The target is a self-protective colicin-like immunity protein from Pasteurella: MVTPLIQFAIDFDKGKVSAFDFSDQYLDMWNSGDKTIGKHDKETGLVAAKIRSACDDYYPGDNYMIDENQFREEVRQYLSEINH

The starting binder is an antibody Fv: VH: EVQLQQSGPELVQPGASVKISCKTSGYTFTDRWVHWVKQSHGKSLEWIGGIHPGSGYTSYKQSFKDKATLTVDKSSSTAYMELNSLTSEDSAVYYCATQRFKYWGQGTLVTVSA VL: DILLTQSPAILSVSPGERVSFSCRASQSVEYLLHWFQQRINGSPRLLIEYALESISGIPSRFSGSGSGTDFTLTINSVESEDIADYYCQQSESSLLTFGSGTKLEIK

Here is the predicted structure of the unmutated complex.
């Protein structure tokens, strides 16, 4: 039920990881080619993709768009869509 | 209500430049990307690039890097796209849209006379 | 660039029929695929986000399915107001791309 991508997002929501480190490492996990992290999970993959979009909107560089408060609020909202 | 109001149609000569405006309302302008999209007659949508008004960051499709320049005016909540060195290939309808393409402007027809 | 190929180019159906639009990606986009409607002389309108999620205010007859490389938009019972072009769009790559489009005609 809880995949590596979702667990990492939960840790971020609990304040265990900075917004910059979360967005950077979440995108690294997403692009790693590791098939066990939950991108394809039928129960949570959709939420993982929404969180990926939030990271794109925050991540420094070409896609830096939302502030940390908005980023945290979006991730919390998406996590609420699943039982965890 | 979120609204994007674009400037009116442009008829221009080859080699000229045109600057299209996209005035936004109904949301915090500095918080969301504004994207620009080209649609030639009878053809699909083509992403040109985007700009984040708060940070000033831009992203462009490679084929448009030397064609389009994206800017914003934060005080008027208006995004701009300038197209330079116009040719007949640039004749199209141009749209602005918000982040994730949630809301779109009405389109601006640019016609480059032969 | 991720190429999105829509098929067929034209769908012609009668009112009340069920219709399905296909979008195929040249590489996996996971759930990061979105569907748009564009009526004649209108701007594109977002219908479905993340392959599956209908946007608020979109008629319930529209639905999306798929993930990865194969995606479908379905209209359960076509109405005359659904005459439009339909496009898919991916956000897996920062180089955003739209599909080739499918035109829906009503007989």
């Amino acid at each position: 039920m809880v995949t590596p991508l979702i667990q990492f997002a939960i840790d971020f929501d609990k304040g265990k990881v900075s917004a910059f480190d979360f967005s950077d490492q979440y995108l690294d996990m997403w692009n790693s080619g590791d098939k066990t992290i939950g991108k394809h999970d039928k129960e949570t993959g959709l939420v993982a993709a929404k969180i990926r979009s939030a990271c794109d909107d925050y991540y420094p560089g070409d896609n830096y768009m939302i502030d940390e408060n908005q980023f945290r609020e979006e991730v919390r909202q998406y996590l609420s869509e699943i039982n965890h | 209500e979120v609204q994007l109001q674009q400037s009116g149609p442009e008829l221009v000569q080859p080699g000229a430049s045109v600057k299209i405006s996209c005035k936004t309302s109904g949301y915090t302008f500095t918080d969301r990307w504004v994207h620009w999209v080209k649609q030639s007659h009878g053809k699909s949508l083509e992403w040109i690039g985007g700009i984040h008004p708060g940070s000033g960051y831009t992203s462009y499709k490679q084929s448009f890097k030397d064609k389009a320049t994206l800017t914003v005016d934060k005080s008027s909540s208006t995004a701009y796209m300038e197209l330079n060195s116009l040719t007949s290939e640039d004749s199209a309808v141009y749209y602005c849209a918000t982040q994730r393409f949630k809301y779109w402007g009405q389109g601006t027809l640019v016609t480059v006379s032969a | 660039d991720i190429l999105l190929t829509q098929s067929p180019a034209i769908l012609s159906v009668s009112p009340g029929e069920r219709v399905s639009f296909s979008c195929r990606a040249s590489q996996s986009v996971e759930y990061l695929l979105h569907w748009f409607q564009q009526r004649i002389n209108g701007s594109p309108r977002l219908l479905i986000e993340y392959a599956l999620e209908s946007i608020s205010g979109i008629p319930s007859r529209f639905s999306g399915s798929g993930s990865g490389t194969d995606f479908t938009l379905t209209i359960n019972s076509v109405e005359s107001e659904d005459i439009a072009d339909y496009y898919c769009q991916q956000s897996e790559s920062s180089l955003l791309t739209f599909g080739s489009g499918t035109k829906l005609e009503i007989k």

Residues are numbered sequentially along each chain, not by an antibody scheme. Every structure and binding outcome here is an in silico prediction, not a measurement.

The light chain sits over the target's helices, where W30, L46 and A49 offer nonpolar surface near the positive charges of K39, K50 and R52. The heavy chain faces the target's acidic D57 and E74 and a loop running from Y58 to D67. Each variant is built on, and compared with, the best design so far: the incumbent.

If we introduce heavy Y57L/light Y31Q, we see much looser predicted binding. In the incumbent, heavy Y57 rests against target G61 and Y64, and light Y31 covers target G45 and L46. The variant has no reliable pose, but both tyrosines lie over glycines, where a flat ring may fit better than either replacement.

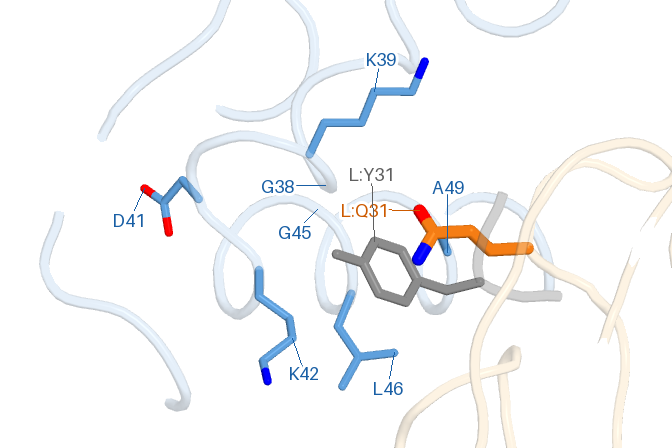
Light Y31Q near target G45 and L46, with the old side chain gray, the new one orange and target residues blue. Only one of the repeated predictions is pictured each time, with dashes for its possible hydrogen bonds; the text counts only contacts that most of the models share.

Introducing heavy Y57I/light Y31S/light Y50W is predicted to lower binding sharply. The same two rings go, along with light Y50, which lies against target L46 and K50 and hydrogen-bonds to target S53. With no dependable structure, the blame cannot be divided among the three.

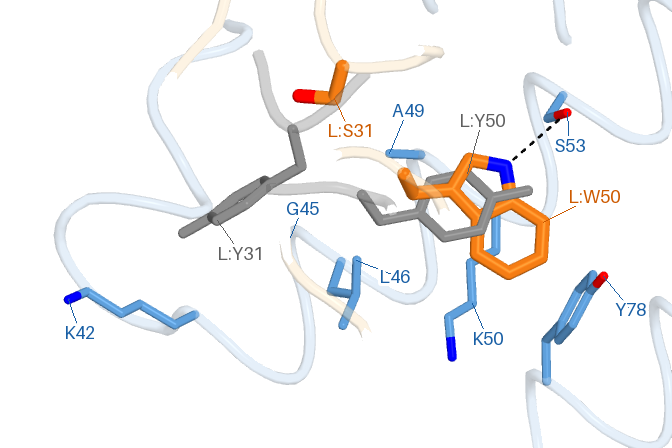
Light Y50W and Y31S beside target G45, L46, K50 and S53.

Heavy R100K/light L32A probably impairs binding severely, according to the model. Heavy R100 forms salt bridges with target D57 and E74, while light L32 nestles against target A49 and R52. The new pose is uncertain, but lysine may span two acids less well than arginine's broad tip, and alanine may leave a gap.

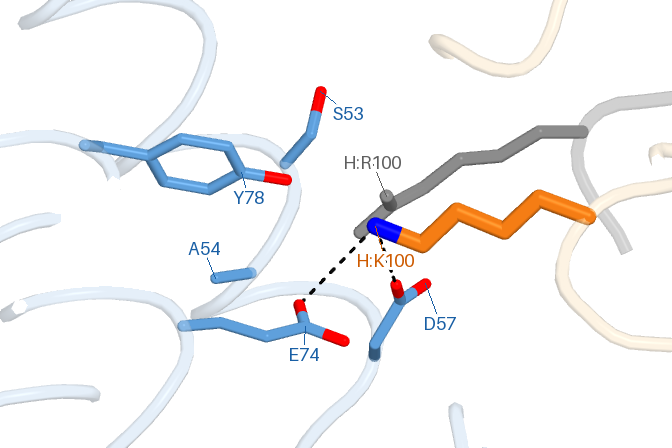
Heavy R100K with target D57, E74 and Y78.

If we introduce heavy Q99K/R100S, we can expect looser binding. Heavy Q99 hydrogen-bonds to target D57 and touches target M65. The variant cannot be placed with confidence, but a positive charge next door apparently fails to replace the arginine's salt bridges.

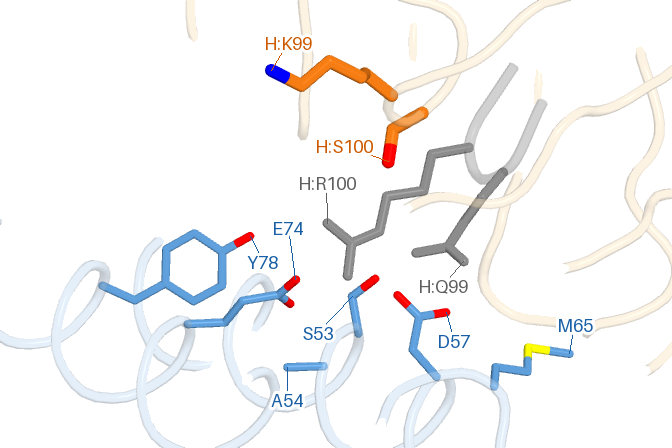
Heavy Q99K and R100S near target D57, M65 and E74.

Introducing heavy T58Y/light L32K/light Y50S greatly lowers computed binding. Heavy T58 has no lasting contact to lose. Although no clear pose emerges, lysine at light 32 would plausibly repel target R52, and serine at light 50 would cover little of target L46 and K50.

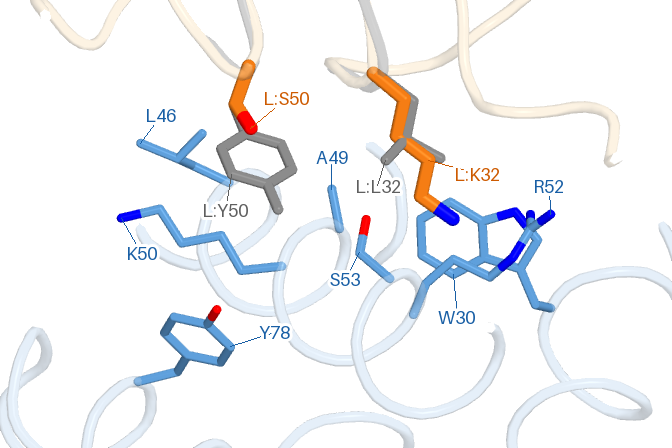
Light Y50S and L32K laid onto the incumbent's pose, near target L46, A49, K50 and R52.

Heavy S55G/Q99I probably improves binding, and by a large predicted margin. Oddly, both positions give up contacts: heavy G55 only grazes target Y64, where serine packed, and heavy I99 lets go of target D57 and M65.

The gains lie elsewhere. Heavy R32 forms a salt bridge with target D57, heavy R100 settles against that same aspartate, and heavy W33 trades its contact with target M65 for a hydrogen bond to the backbone of target D56. Heavy H52 loses some of its hold on target Y64 and M65. The heavy chain seems to shift toward the acidic patch, though neither edit can be credited alone. Both carry forward in the new incumbent.

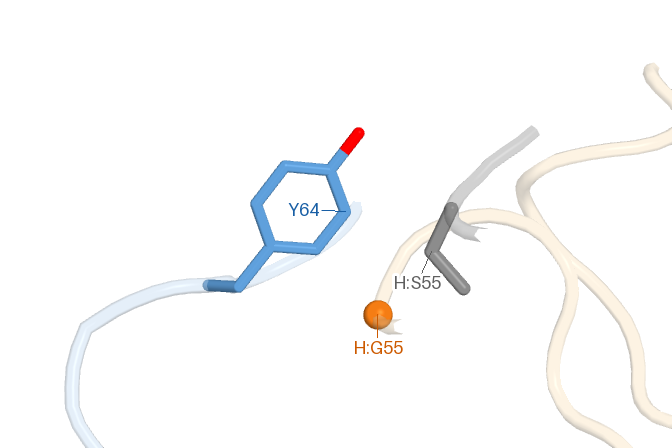
Heavy S55G next to target Y64.

If we introduce heavy W33Y/light E92Y, modelled binding becomes far looser. Heavy W33 supplies that bond to target D56, and light E92 hydrogen-bonds to target W30 while holding target R52 through both charge and backbone. There is no trustworthy new pose, but tyrosine cannot supply the salt bridge and may not reach where tryptophan's NH does.

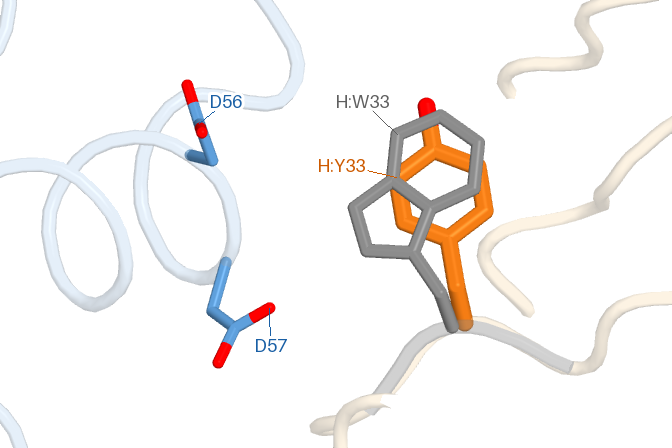
Heavy W33Y laid onto the incumbent's pose, beside target D56 and D57.

Introducing heavy R100Y/light L32E/light Y50H is expected to lower binding steeply. It removes the charge paired with target D57 and E74, puts an acid where leucine meets target W30 and A49, and shrinks the ring over target L46. Any of these could hurt, and the uncertain pose cannot separate them.

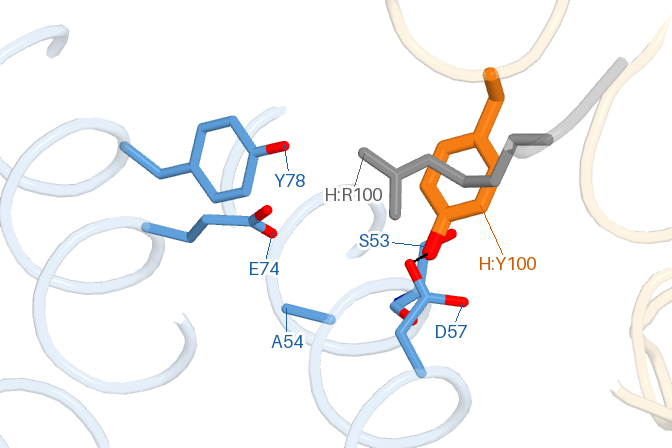
Heavy R100Y among target S53, D57, E74 and Y78.

Heavy R32H/light E30G/light Y50W probably improves binding, the model suggests. Heavy H32 replaces the salt bridge to target D57 with a hydrogen bond and leans against target D57 and Y58. Light W50 keeps the tyrosine's contacts and extends to target Y78. Light G30 gives up target W30, K39 and H40, so the added packing may outweigh a loss there. All three edits enter the incumbent. Light Y50W also appeared in an earlier losing variant, a reminder that a group's outcome is no verdict on each member.

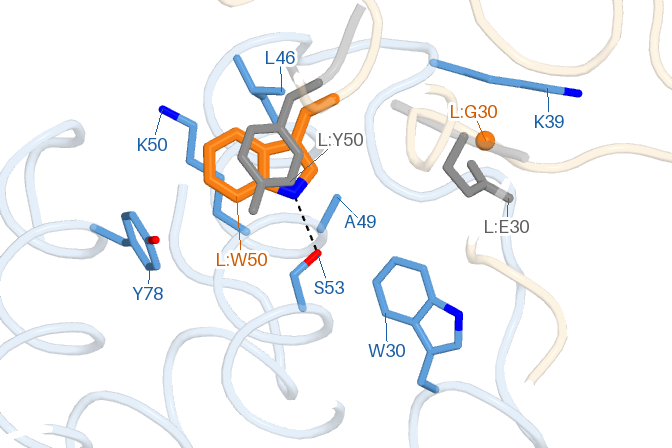
Light Y50W and E30G with target W30, K39, L46, K50, S53 and Y78.

If we introduce heavy G55P/R100K, the prediction is much looser binding. Heavy P55 packs against target N63 and M65, where glycine only brushed the loop. But heavy K100 retains just the bridge to target D57, losing the arginine's contacts with target S53, E74 and Y78, and light W50 loses its bond to target S53. Lysine again looks a poor substitute, although proline may also constrain its own loop.

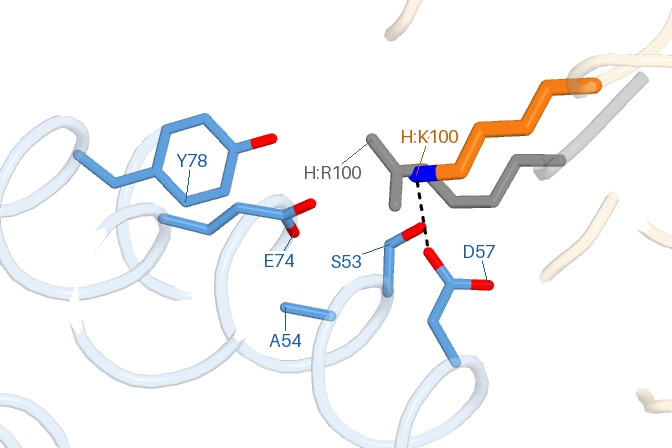
Heavy R100K facing target S53, D57, E74 and Y78.

Introducing heavy H52S/heavy G54T/light W50Y lowers predicted binding drastically. In the incumbent, heavy H52 hydrogen-bonds to the backbone of target D57 and Y58; serine keeps only a contact with target P60. Light Y50 no longer reaches target L46 or Y78, and light E92 loses its salt bridge to target R52. New packing on target M65 by heavy T54 and W33 seems too little to compensate.

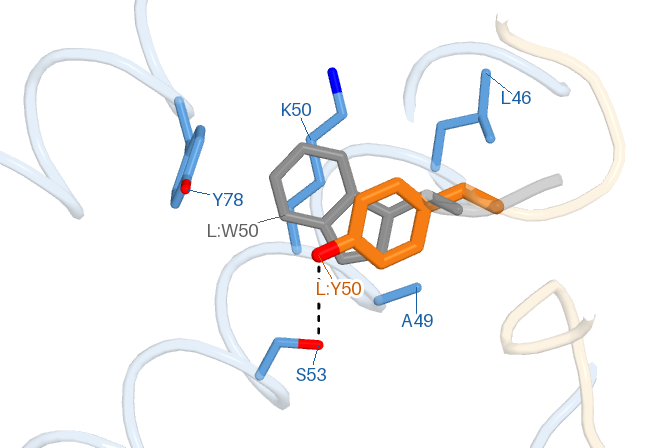
Light W50Y near target L46, A49, K50, S53 and Y78.

Heavy H52R/G54P/G55D probably impairs binding, with a large computed drop. Heavy R52 touches target Y59 and M65 but makes none of the histidine's backbone bonds. Heavy P54 presses on target Y64 and M65, and heavy D55 finds no stable partner. The light chain also loses part of its grip on target R52. Once more, contact around target M65 appears a poor trade for hydrogen bonds.

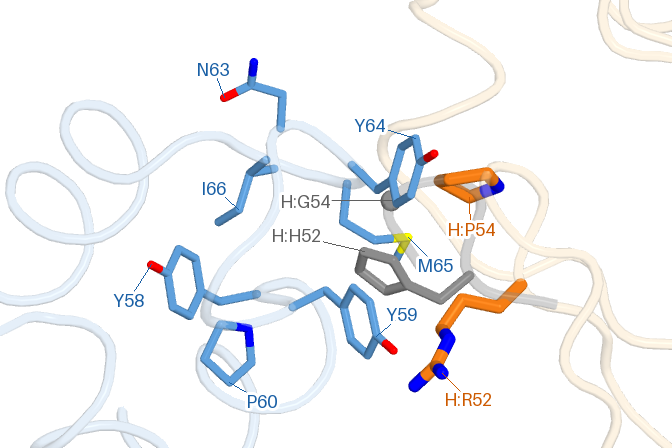
Heavy H52R and G54P along target Y58, Y59, P60, Y64 and M65.

If we introduce heavy H32S/light L32F/light E53D, we should expect far looser binding. No convincing pose is available, so the reasons are inferred. Serine may lose the histidine's fit against target D57 and Y58, phenylalanine may crowd target W30, A49 and R52, and aspartate may be too short to keep the salt bridge to target K50.

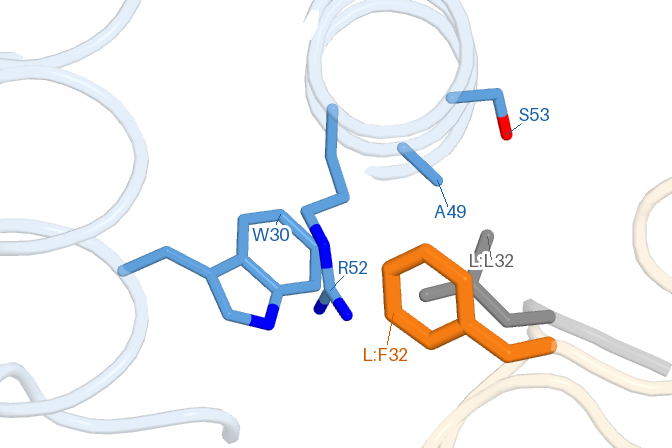
Light L32F laid onto the incumbent's pose, among target W30, A49, R52 and S53.

Introducing heavy D31N/light G30E is predicted to raise binding. Heavy D31 sits close to another acid, target D67. The neutral asparagine hydrogen-bonds to it and stays against target Y58. Restoring light E30 recovers packing with target W30, a salt bridge to target K39 and a hydrogen bond to target H40. Better charge matching at either site could explain the gain, and both edits join the incumbent.

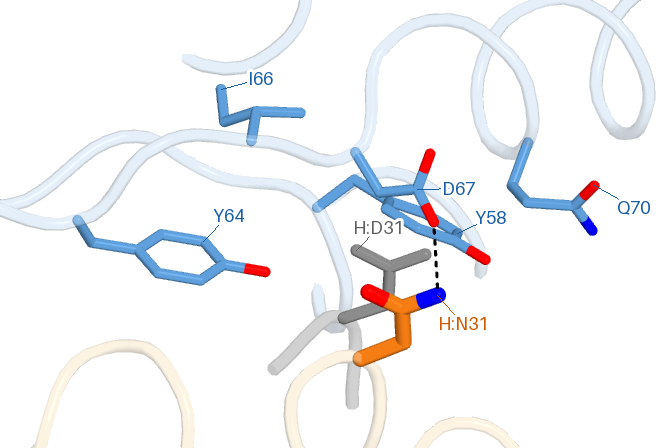
Heavy D31N beside target Y58, I66 and D67.

Heavy F101L/light A51V probably impairs binding, going by the model. Neither position holds a contact with the target before or after, and heavy T28 and N31 even gain hydrogen bonds to target Q70. The contacts do not explain this result, and the incumbent stays.

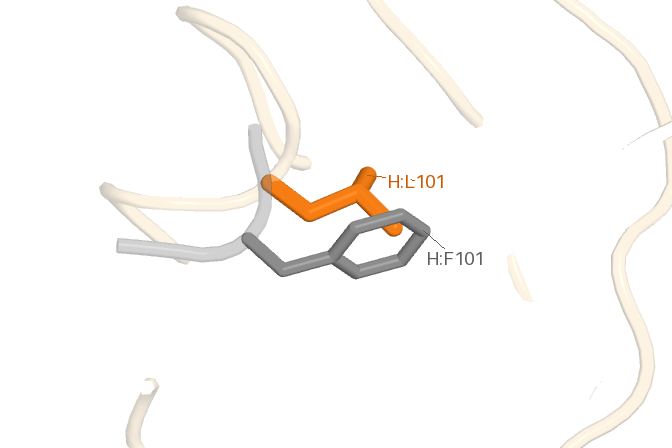
Heavy F101L, with no target residue close enough to draw.

The best design therefore carries heavy D31N/R32H/S55G/Q99I and light Y50W. It has a confidently modelled interface and is predicted to bind far better than the start.

Its sequence is: VH: EVQLQQSGPELVQPGASVKISCKTSGYTFTNHWVHWVKQSHGKSLEWIGGIHPGGGYTSYKQSFKDKATLTVDKSSSTAYMELNSLTSEDSAVYYCATIRFKYWGQGTLVTVSA VL: DILLTQSPAILSVSPGERVSFSCRASQSVEYLLHWFQQRINGSPRLLIEWALESISGIPSRFSGSGSGTDFTLTINSVESEDIADYYCQQSESSLLTFGSGTKLEIK

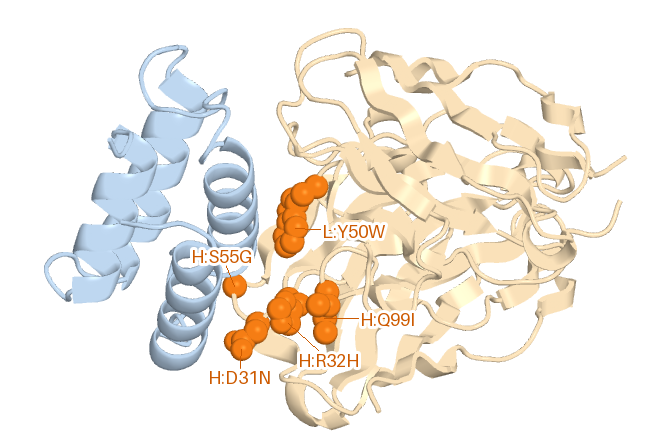
The final complex, with the target pale blue, the binder pale orange and side chains that differ from the start as orange spheres.

On the heavy chain, the predictions favor a polar network centered on target D57. That means arginine at heavy 100 to bridge target D57 and E74, histidine at heavy 32 to bond to the aspartate, and heavy W33 and H52 to engage the nearby target backbone. A neutral amide at heavy 31 appears to suit target D67, and tyrosine at heavy 57 covers target G61. Heavy G55 and I99 are favored as a pair, apparently through indirect effects.

On the light chain, they favor aromatic rings at 31 and 50 over target L46, and a medium-sized nonpolar leucine at 32 beside target A49. Glutamates at light 30, 53 and 92 meet target K39, K50 and R52 respectively, though one improved variant does without the first.

The predictions argue against replacing heavy R100 or H52, changing the size or charge of light L32, stripping out the interface's aromatic rings, or chasing contact with target M65 at the expense of polar bonds. Since every variant changes several residues, these preferences are firmer as a pattern than at any single position.